Designing a minibinder against an AB hydrolase-1 domain-containing protein

The site on this target poses a problem of mixed chemistry: exposed aromatic and aliphatic side chains lie among lysines and arginines. A binder has to cover the greasy parts while leaving the charges access to water or a partner.

The target, from Gammaproteobacteria: MNKSIQINLSSNCNKLYIFFGGIAAGIVIPPFEFYNASKIIDENKIFIRDFTQCWYQNGLPGISKDIYSTAQHIRTLIERIKPDKVFFVGNSMGGYAAIAFSSLVGTGEVIAFAPQTFISPFLRIKHKDSRWKKQIINTYRKSLLKRNIWDLRPLLLRLNTGRKISIFVSTKDKLDHIHASHIDNIHGVNIYEFDDGGHDIVKLLRDMGKLPEIMSGVYTQ

The starting binder, with 66 residues and three helices: MSLSLLEIAILLAKAYQNRDRELFLKALEAWFDFVEENGDDFDEEEKKDNKEIEKLVEKIEKTGNF

Here is the predicted structure of the unmutated complex.
Amino acid sequence: MNKSIQINLSSNCNKLYIFFGGIAAGIVIPPFEFYNASKIIDENKIFIRDFTQCWYQNGLPGISKDIYSTAQHIRTLIERIKPDKVFFVGNSMGGYAAIAFSSLVGTGEVIAFAPQTFISPFLRIKHKDSRWKKQIINTYRKSLLKRNIWDLRPLLLRLNTGRKISIFVSTKDKLDHIHASHIDNIHGVNIYEFDDGGHDIVKLLRDMGKLPEIMSGVYTQ
Amino acid sequence: MSLSLLEIAILLAKAYQNRDRELFLKALEAWFDFVEENGDDFDEEEKKDNKEIEKLVEKIEKTGNF
Repeated sequence: MNKSIQINLSSNCNKLYIFFGGIAAGIVIPPFEFYNASKIIDENKIFIRDFTQCWYQNGLPGISKDIYSTAQHIRTLIERIKPDKVFFVGNSMGGYAAIAFSSLVGTGEVIAFAPQTFISPFLRIKHKDSRWKKQIINTYRKSLLKRNIWDLRPLLLRLNTGRKISIFVSTKDKLDHIHASHIDNIHGVNIYEFDDGGHDIVKLLRDMGKLPEIMSGVYTQ
Repeated sequence: MSLSLLEIAILLAKAYQNRDRELFLKALEAWFDFVEENGDDFDEEEKKDNKEIEKLVEKIEKTGNF
């Protein structure tokens, strides 16, 4: 079954976690990123993935047609659930999505692991970020003539209300560190750097036993 | 002879401004070929090109193009 969104509601819960899948989440098992890791969280959960691996620029099949109508759909889901608090959570491409959609919807806290904060061709050239060639080419082929969000910094500067945005990144991955630093010095953005790990910083944080504190929103260095 | 890093960036910017999708994707492929051939090492020419590319990016960001 090809399903972009799965909603798991819990009774007597007042929080909502929205998990965004990275590049692999559309083609691997389990089909939603964080699905198993989130089982320790007894709250309302929504899992979202982008099968087209296009940084959510082109909508979700059968649901939305672009990143803006995807944000509208997410807003509608939040309004139906009426949570006291929303967490937008994602890794890599899902980290991009967590930051983008929290900003577009205008609510919630963000927990992002090794996020891409730009997919702009010029910024990628400037920093020699040649990762994900196939997915990047496909993204531009589909979205070049559309209203896109290829750079999160101007989005955050325009739409930032000071909401808490927590970024977790390994300094051992130079490109991940460049992406995290790209949104530094923005009110509400906290960048947590680790001298170990790599692009899969989630694995390091899980092995250190830090994920429960991080997912609850109370992590401080 | 391959295009320089700066020539590729200028071509990409022109293709973007003209909404020329085919040229844009060709310029992007040229950039991927450039990186594959030149790797992570950069020489004095690339450092010079990067400075000009940074100016180009700042201009694009200030005008709101992309």

Every structure and outcome here is computed, and none is measured. Each round makes a substitution in the incumbent, the best binder so far, and compares the two.

Round 1. Does E29D help or hurt?

Prediction: neither. Glu29, in binder helix 2, forms a salt bridge with the target's Lys133. The shorter aspartate loses it and only grazes the target's Ile137, so this particular ion pair seems dispensable.

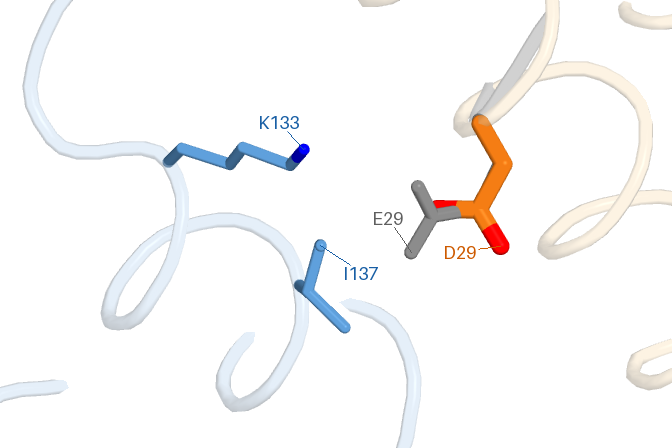
E29D near target Lys133 and Ile137, with the old side chain gray, the new one orange and target residues blue. Dashes in these pictures mark polar contacts in a single prediction; the text counts only contacts that most of the models share.

Round 2. If L12E goes into the binder, is the modelled complex more or less stable?

Prediction: much less stable. Leu12, in helix 1, rests against the target's Phe122 and Ile125. With glutamate, no reliable binding arrangement emerges, probably because a charge is costly to bury against these nonpolar groups.

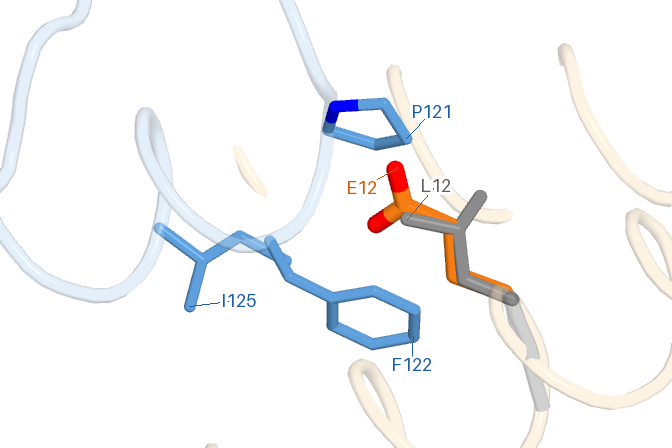
L12E with target Pro121, Phe122 and Ile125.

Round 3. Judge the R21F variant: does predicted binding drop?

Prediction: yes, it drops. Both side chains at this helix 2 position lie against the target's Arg141 and Leu144. Elsewhere, binder Leu25 loses touch with target Arg141, and binder Ile53 with target Ile125. The rigid ring may disturb the wider fit.

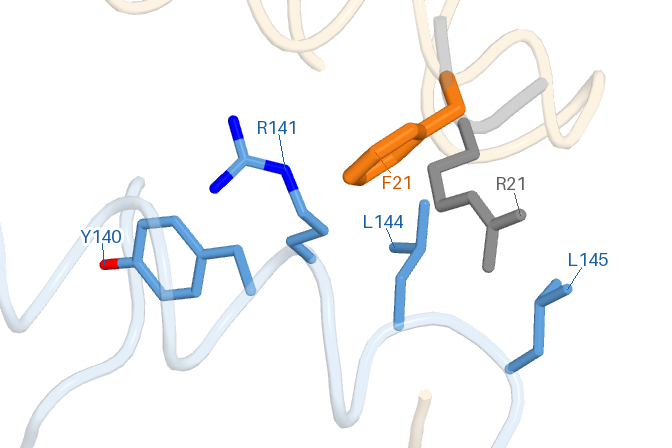
R21F with target Tyr140, Arg141, Leu144 and Leu145.

Round 4. Which way does the predicted affinity move with D41R?

Prediction: it stays about level. Asp41, in a binder loop, makes a backbone hydrogen bond to the target's Lys128, whereas arginine finds no lasting partner. Binder Asp43 now pairs with that lysine, which may compensate.

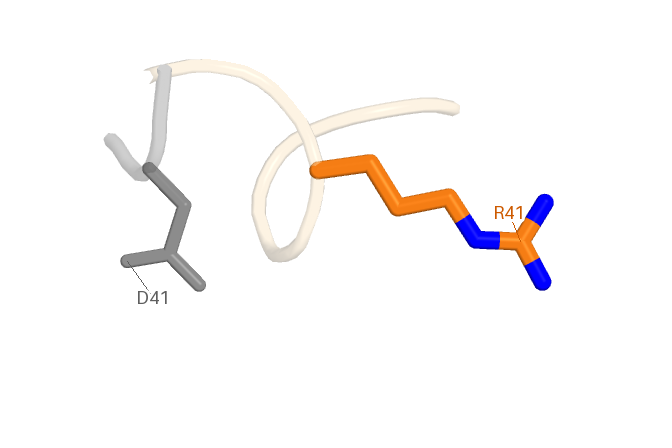
D41R, with the old binder laid onto the new pose and no target residue close enough to draw.

Round 5. Is F66T a help or a hindrance?

Prediction: neither. The binder's terminal Phe66 touches the target's Ser120, Pro121, Phe122 and Trp150, and threonine keeps none of this. Packing by a potentially mobile chain end may be worth less than it looks.

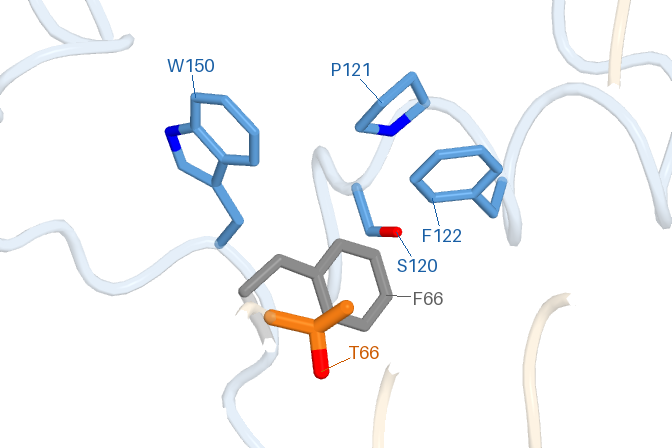
F66T with target Ser120, Pro121, Phe122 and Trp150.

Round 6. With L5D, is the modelled complex more or less stable?

Prediction: less stable. Leu5, in helix 1, meets the target's Ile125. Aspartate keeps that contact and adds a salt bridge to target Lys128, but binder Val35 and Ile53 lose their contacts. The new ion pair apparently cannot pay for weaker packing and a charge beside isoleucine.

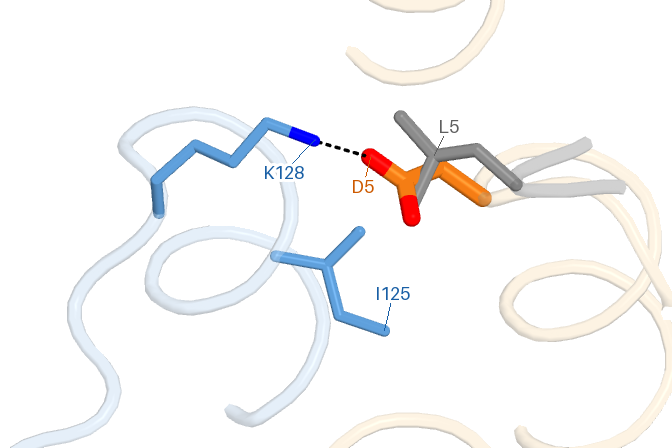
L5D with target Ile125 and Lys128.

Round 7. Judge Y16F: does predicted binding fall?

Prediction: no, it holds steady. Tyr16, in helix 1, sits against the target's Leu144 and Trp150, while phenylalanine reaches only Leu144. Neither the hydroxyl nor the tryptophan contact seems essential.

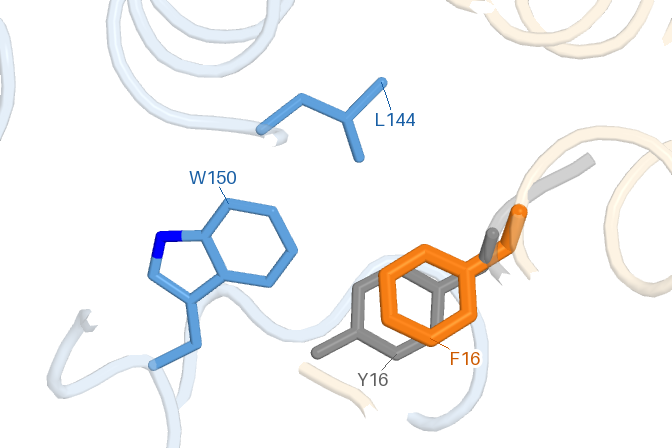
Y16F with target Leu144 and Trp150.

Round 8. Where does F32K send the predicted affinity?

Prediction: sharply downward. Phe32, in helix 2, nestles among the target's Ser130, Lys133 and Ile137. The lysine variant yields no dependable pose. It likely suffers both from losing the ring and from bringing positive charge near Lys133.

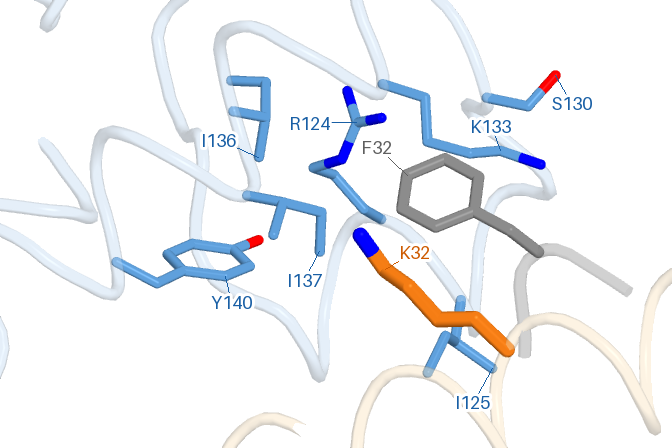
F32K with target Arg124, Ile125, Ser130, Lys133, Ile136, Ile137 and Tyr140.

Round 9. Does G39T help or hurt?

Prediction: it hurts badly. Gly39, in the loop after helix 2, only brushes the target's Lys128, and with threonine the binder cannot be placed with confidence. So faint a contact does not explain the loss. Perhaps the turn needs backbone angles that suit glycine and strain a branched residue.

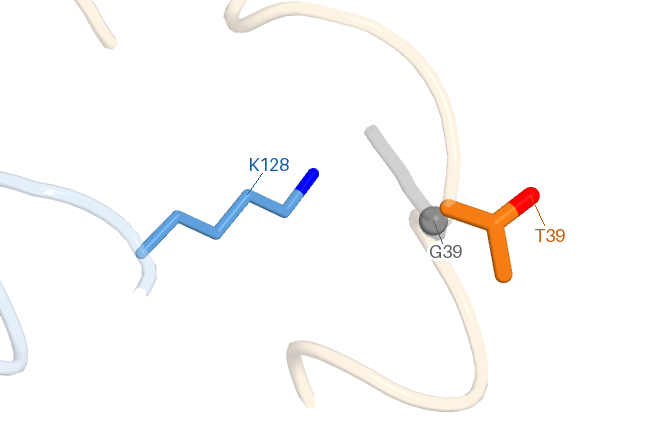
G39T with target Lys128.

Round 10. Does N50Q leave the modelled complex more or less stable?

Prediction: much more stable. Asn50, in helix 3, hardly reaches the target's Lys126. Glutamine, one methylene longer, hydrogen-bonds to the target backbone at Ile125 and Lys126 and lies against Lys128. The extra reach plausibly anchors the helix. Binder Asp33 and Glu58 also gain salt bridges, to target Lys133 and Lys126 respectively. This variant becomes the incumbent.

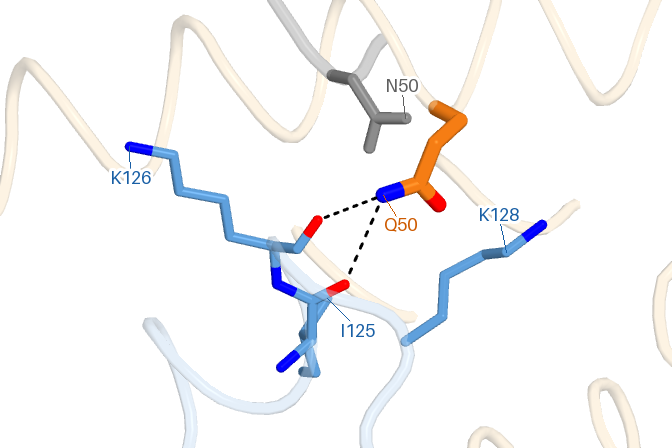
N50Q with target Ile125, Lys126 and Lys128.

Round 11. Consider E58F: does predicted binding drop?

Prediction: no, it climbs. Position 58, in helix 3, trades its salt bridge with the target's Lys126 for contact with Phe122, and covering that ring may be worth more. The interface also shifts: binder Arg21 hydrogen-bonds to the backbone of target Tyr140 and binder Glu22 pairs with target Arg141, while binder Leu12 and Ala13 lose their contacts. The incumbent now carries N50Q+E58F.

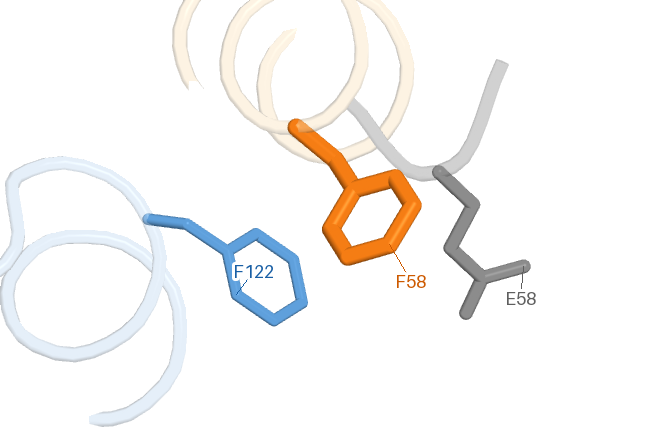
E58F with target Phe122, the old binder laid onto the new pose.

Round 12. In which direction does V35A move the predicted affinity?

Prediction: nowhere much. Val35, in helix 2, leans on the target's Ser130, which alanine merely skims. A small polar partner probably offers little reward for hydrophobic bulk.

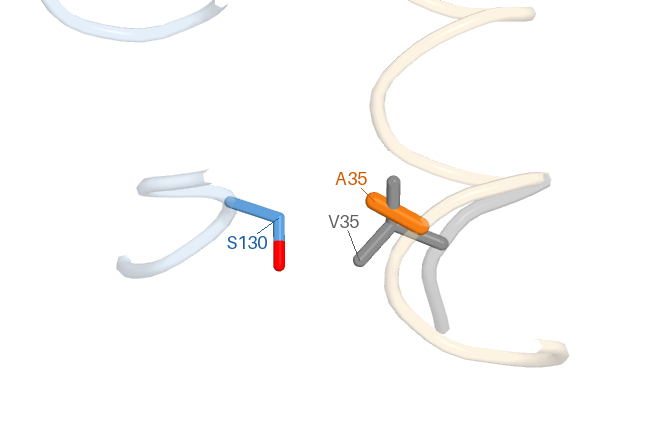
V35A with target Ser130.

Round 13. Is D40E helpful or harmful?

Prediction: neither. In the incumbent, loop residue Asp40 touches the target's Lys128 and makes a backbone hydrogen bond to it. Glutamate keeps the touch but exchanges the bond for a salt bridge with target Lys174, apparently an even trade.

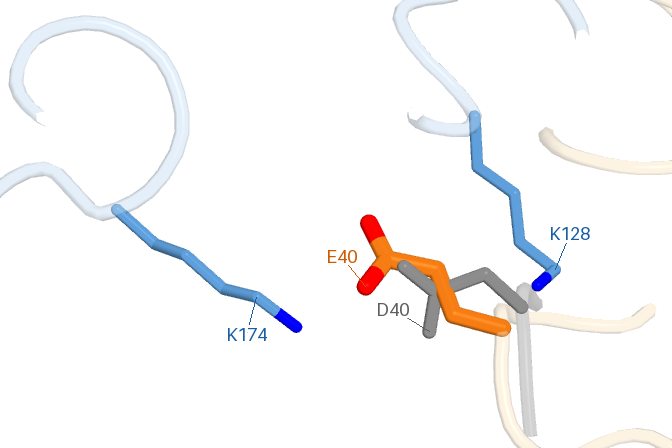
D40E with target Lys128 and Lys174.

Round 14. If F32K goes into the present incumbent, is the modelled complex more or less stable?

Prediction: far less stable. Phe32 now contacts the target's Arg124 and Ile136 as well as Ser130, Lys133 and Ile137. Lysine again leaves no credible pose, so the gains in helix 3 do not seem to offset a positive charge in this greasy, basic niche.

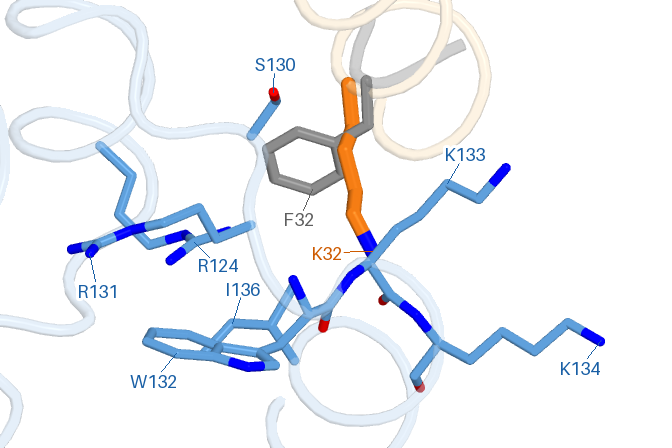
F32K laid onto the earlier design's pose, with target Arg124, Ser130, Arg131, Trp132, Lys133, Lys134 and Ile136.

Round 15. Judge the F66W variant: does predicted binding weaken?

Prediction: no, it holds steady. The terminal Phe66 has no persistent contact with the target by this stage, and tryptophan makes none either. The larger ring seems to have nothing to grip.

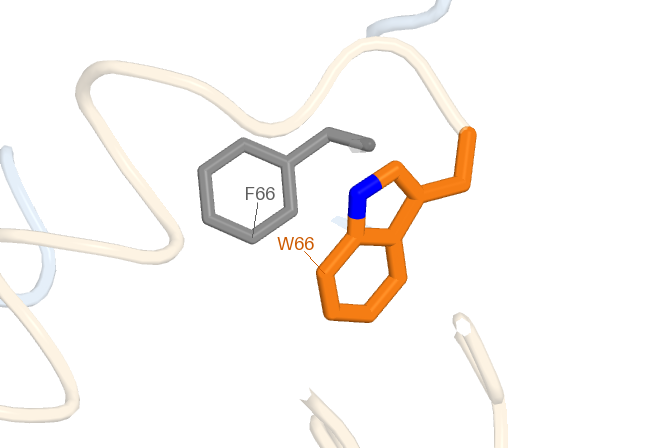
F66W, with the old binder laid onto the new pose and no target residue near enough to show.

Round 16. Which way does the predicted affinity go with L28I?

Prediction: it stays put. Leu28, in helix 2, meets the target's Pro121 and Tyr140. Isoleucine keeps Tyr140 and swaps Pro121 for Ile137, presumably covering a similar amount of nonpolar surface.

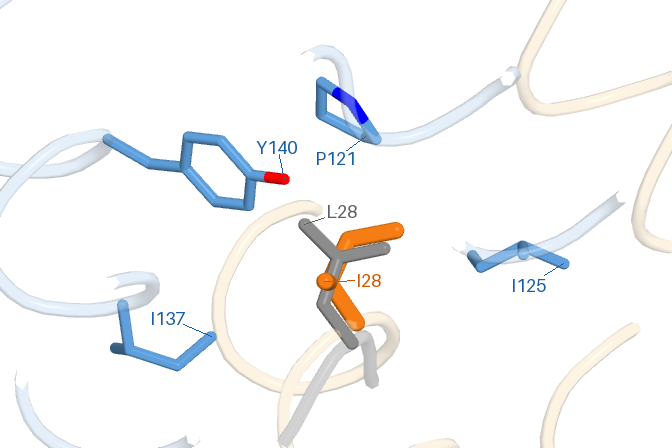
L28I with target Pro121, Ile125, Ile137 and Tyr140.

Round 17. Does E36L help or hurt?

Prediction: it hurts greatly. Glu36, in helix 2, forms a salt bridge with the target's Lys133, whereas leucine only rests against Ser130. The lost charge pairing is a likely cause, although round 1 shows that not every bridge to this lysine matters equally.

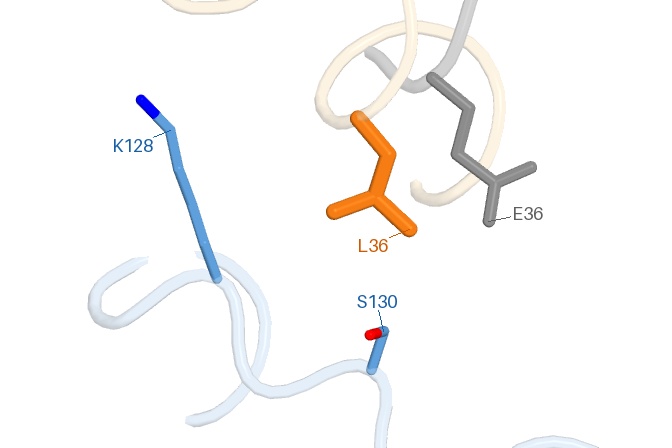
E36L with target Lys128 and Ser130, the old binder laid onto the new pose.

Round 18. With L28W, is the modelled complex more or less stable?

Prediction: about equally stable. Tryptophan keeps leucine's contacts with the target's Pro121 and Tyr140, adds Arg124, Ile125, Ile136 and Ile137, and hydrogen-bonds to the Pro121 backbone. However, binder Phe32 shifts off Ile136 and Ile137, and binder Arg21 loses its bond to Tyr140. The big ring may take over ground more than it adds any.

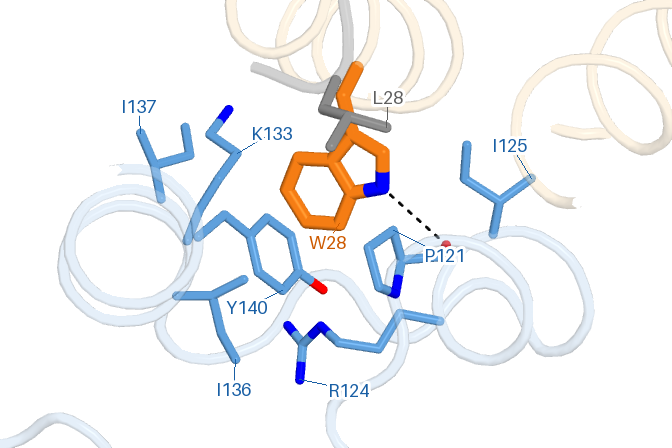
L28W with target Pro121, Arg124, Ile125, Lys133, Ile136, Ile137 and Tyr140.

The best design overall is N50Q+E58F, which has a confidently modelled interface and is predicted to bind far better than the start.

Its sequence: MSLSLLEIAILLAKAYQNRDRELFLKALEAWFDFVEENGDDFDEEEKKDQKEIEKLVFKIEKTGNF

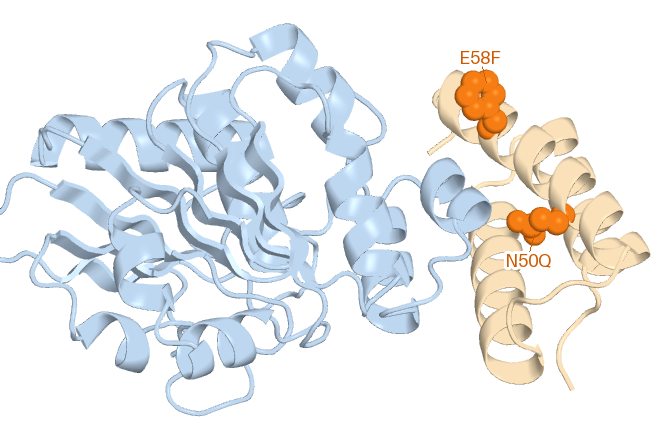
The final complex, with the target pale blue, the binder pale orange and the side chains changed from the start as orange spheres.

What does this target want from a binder? The predictions favor nonpolar cover for its Pro121, Phe122, Ile125, Ile136, Ile137 and Tyr140. On binder helix 2, that means keeping Phe32 and a hydrophobic residue at 28, where leucine, isoleucine and tryptophan fare alike. On helix 3, they favor an aromatic ring at 58 against the target's Phe122, and glutamine at 50 to reach the target backbone at Ile125. Around these, they favor an acid at binder position 36 for the target's Lys133, arginine over phenylalanine at 21, and glycine over threonine at 39.

The predictions argue against lysine at binder position 32 and, at least in the starting pose, against acids at 5 and 12 beside the target's nonpolar patch. Binder positions 16, 29, 35, 40, 41 and 66 tolerate the substitutions tried. An added contact or salt bridge is no guarantee of better predicted binding, so each should be weighed against what the neighboring residues lose.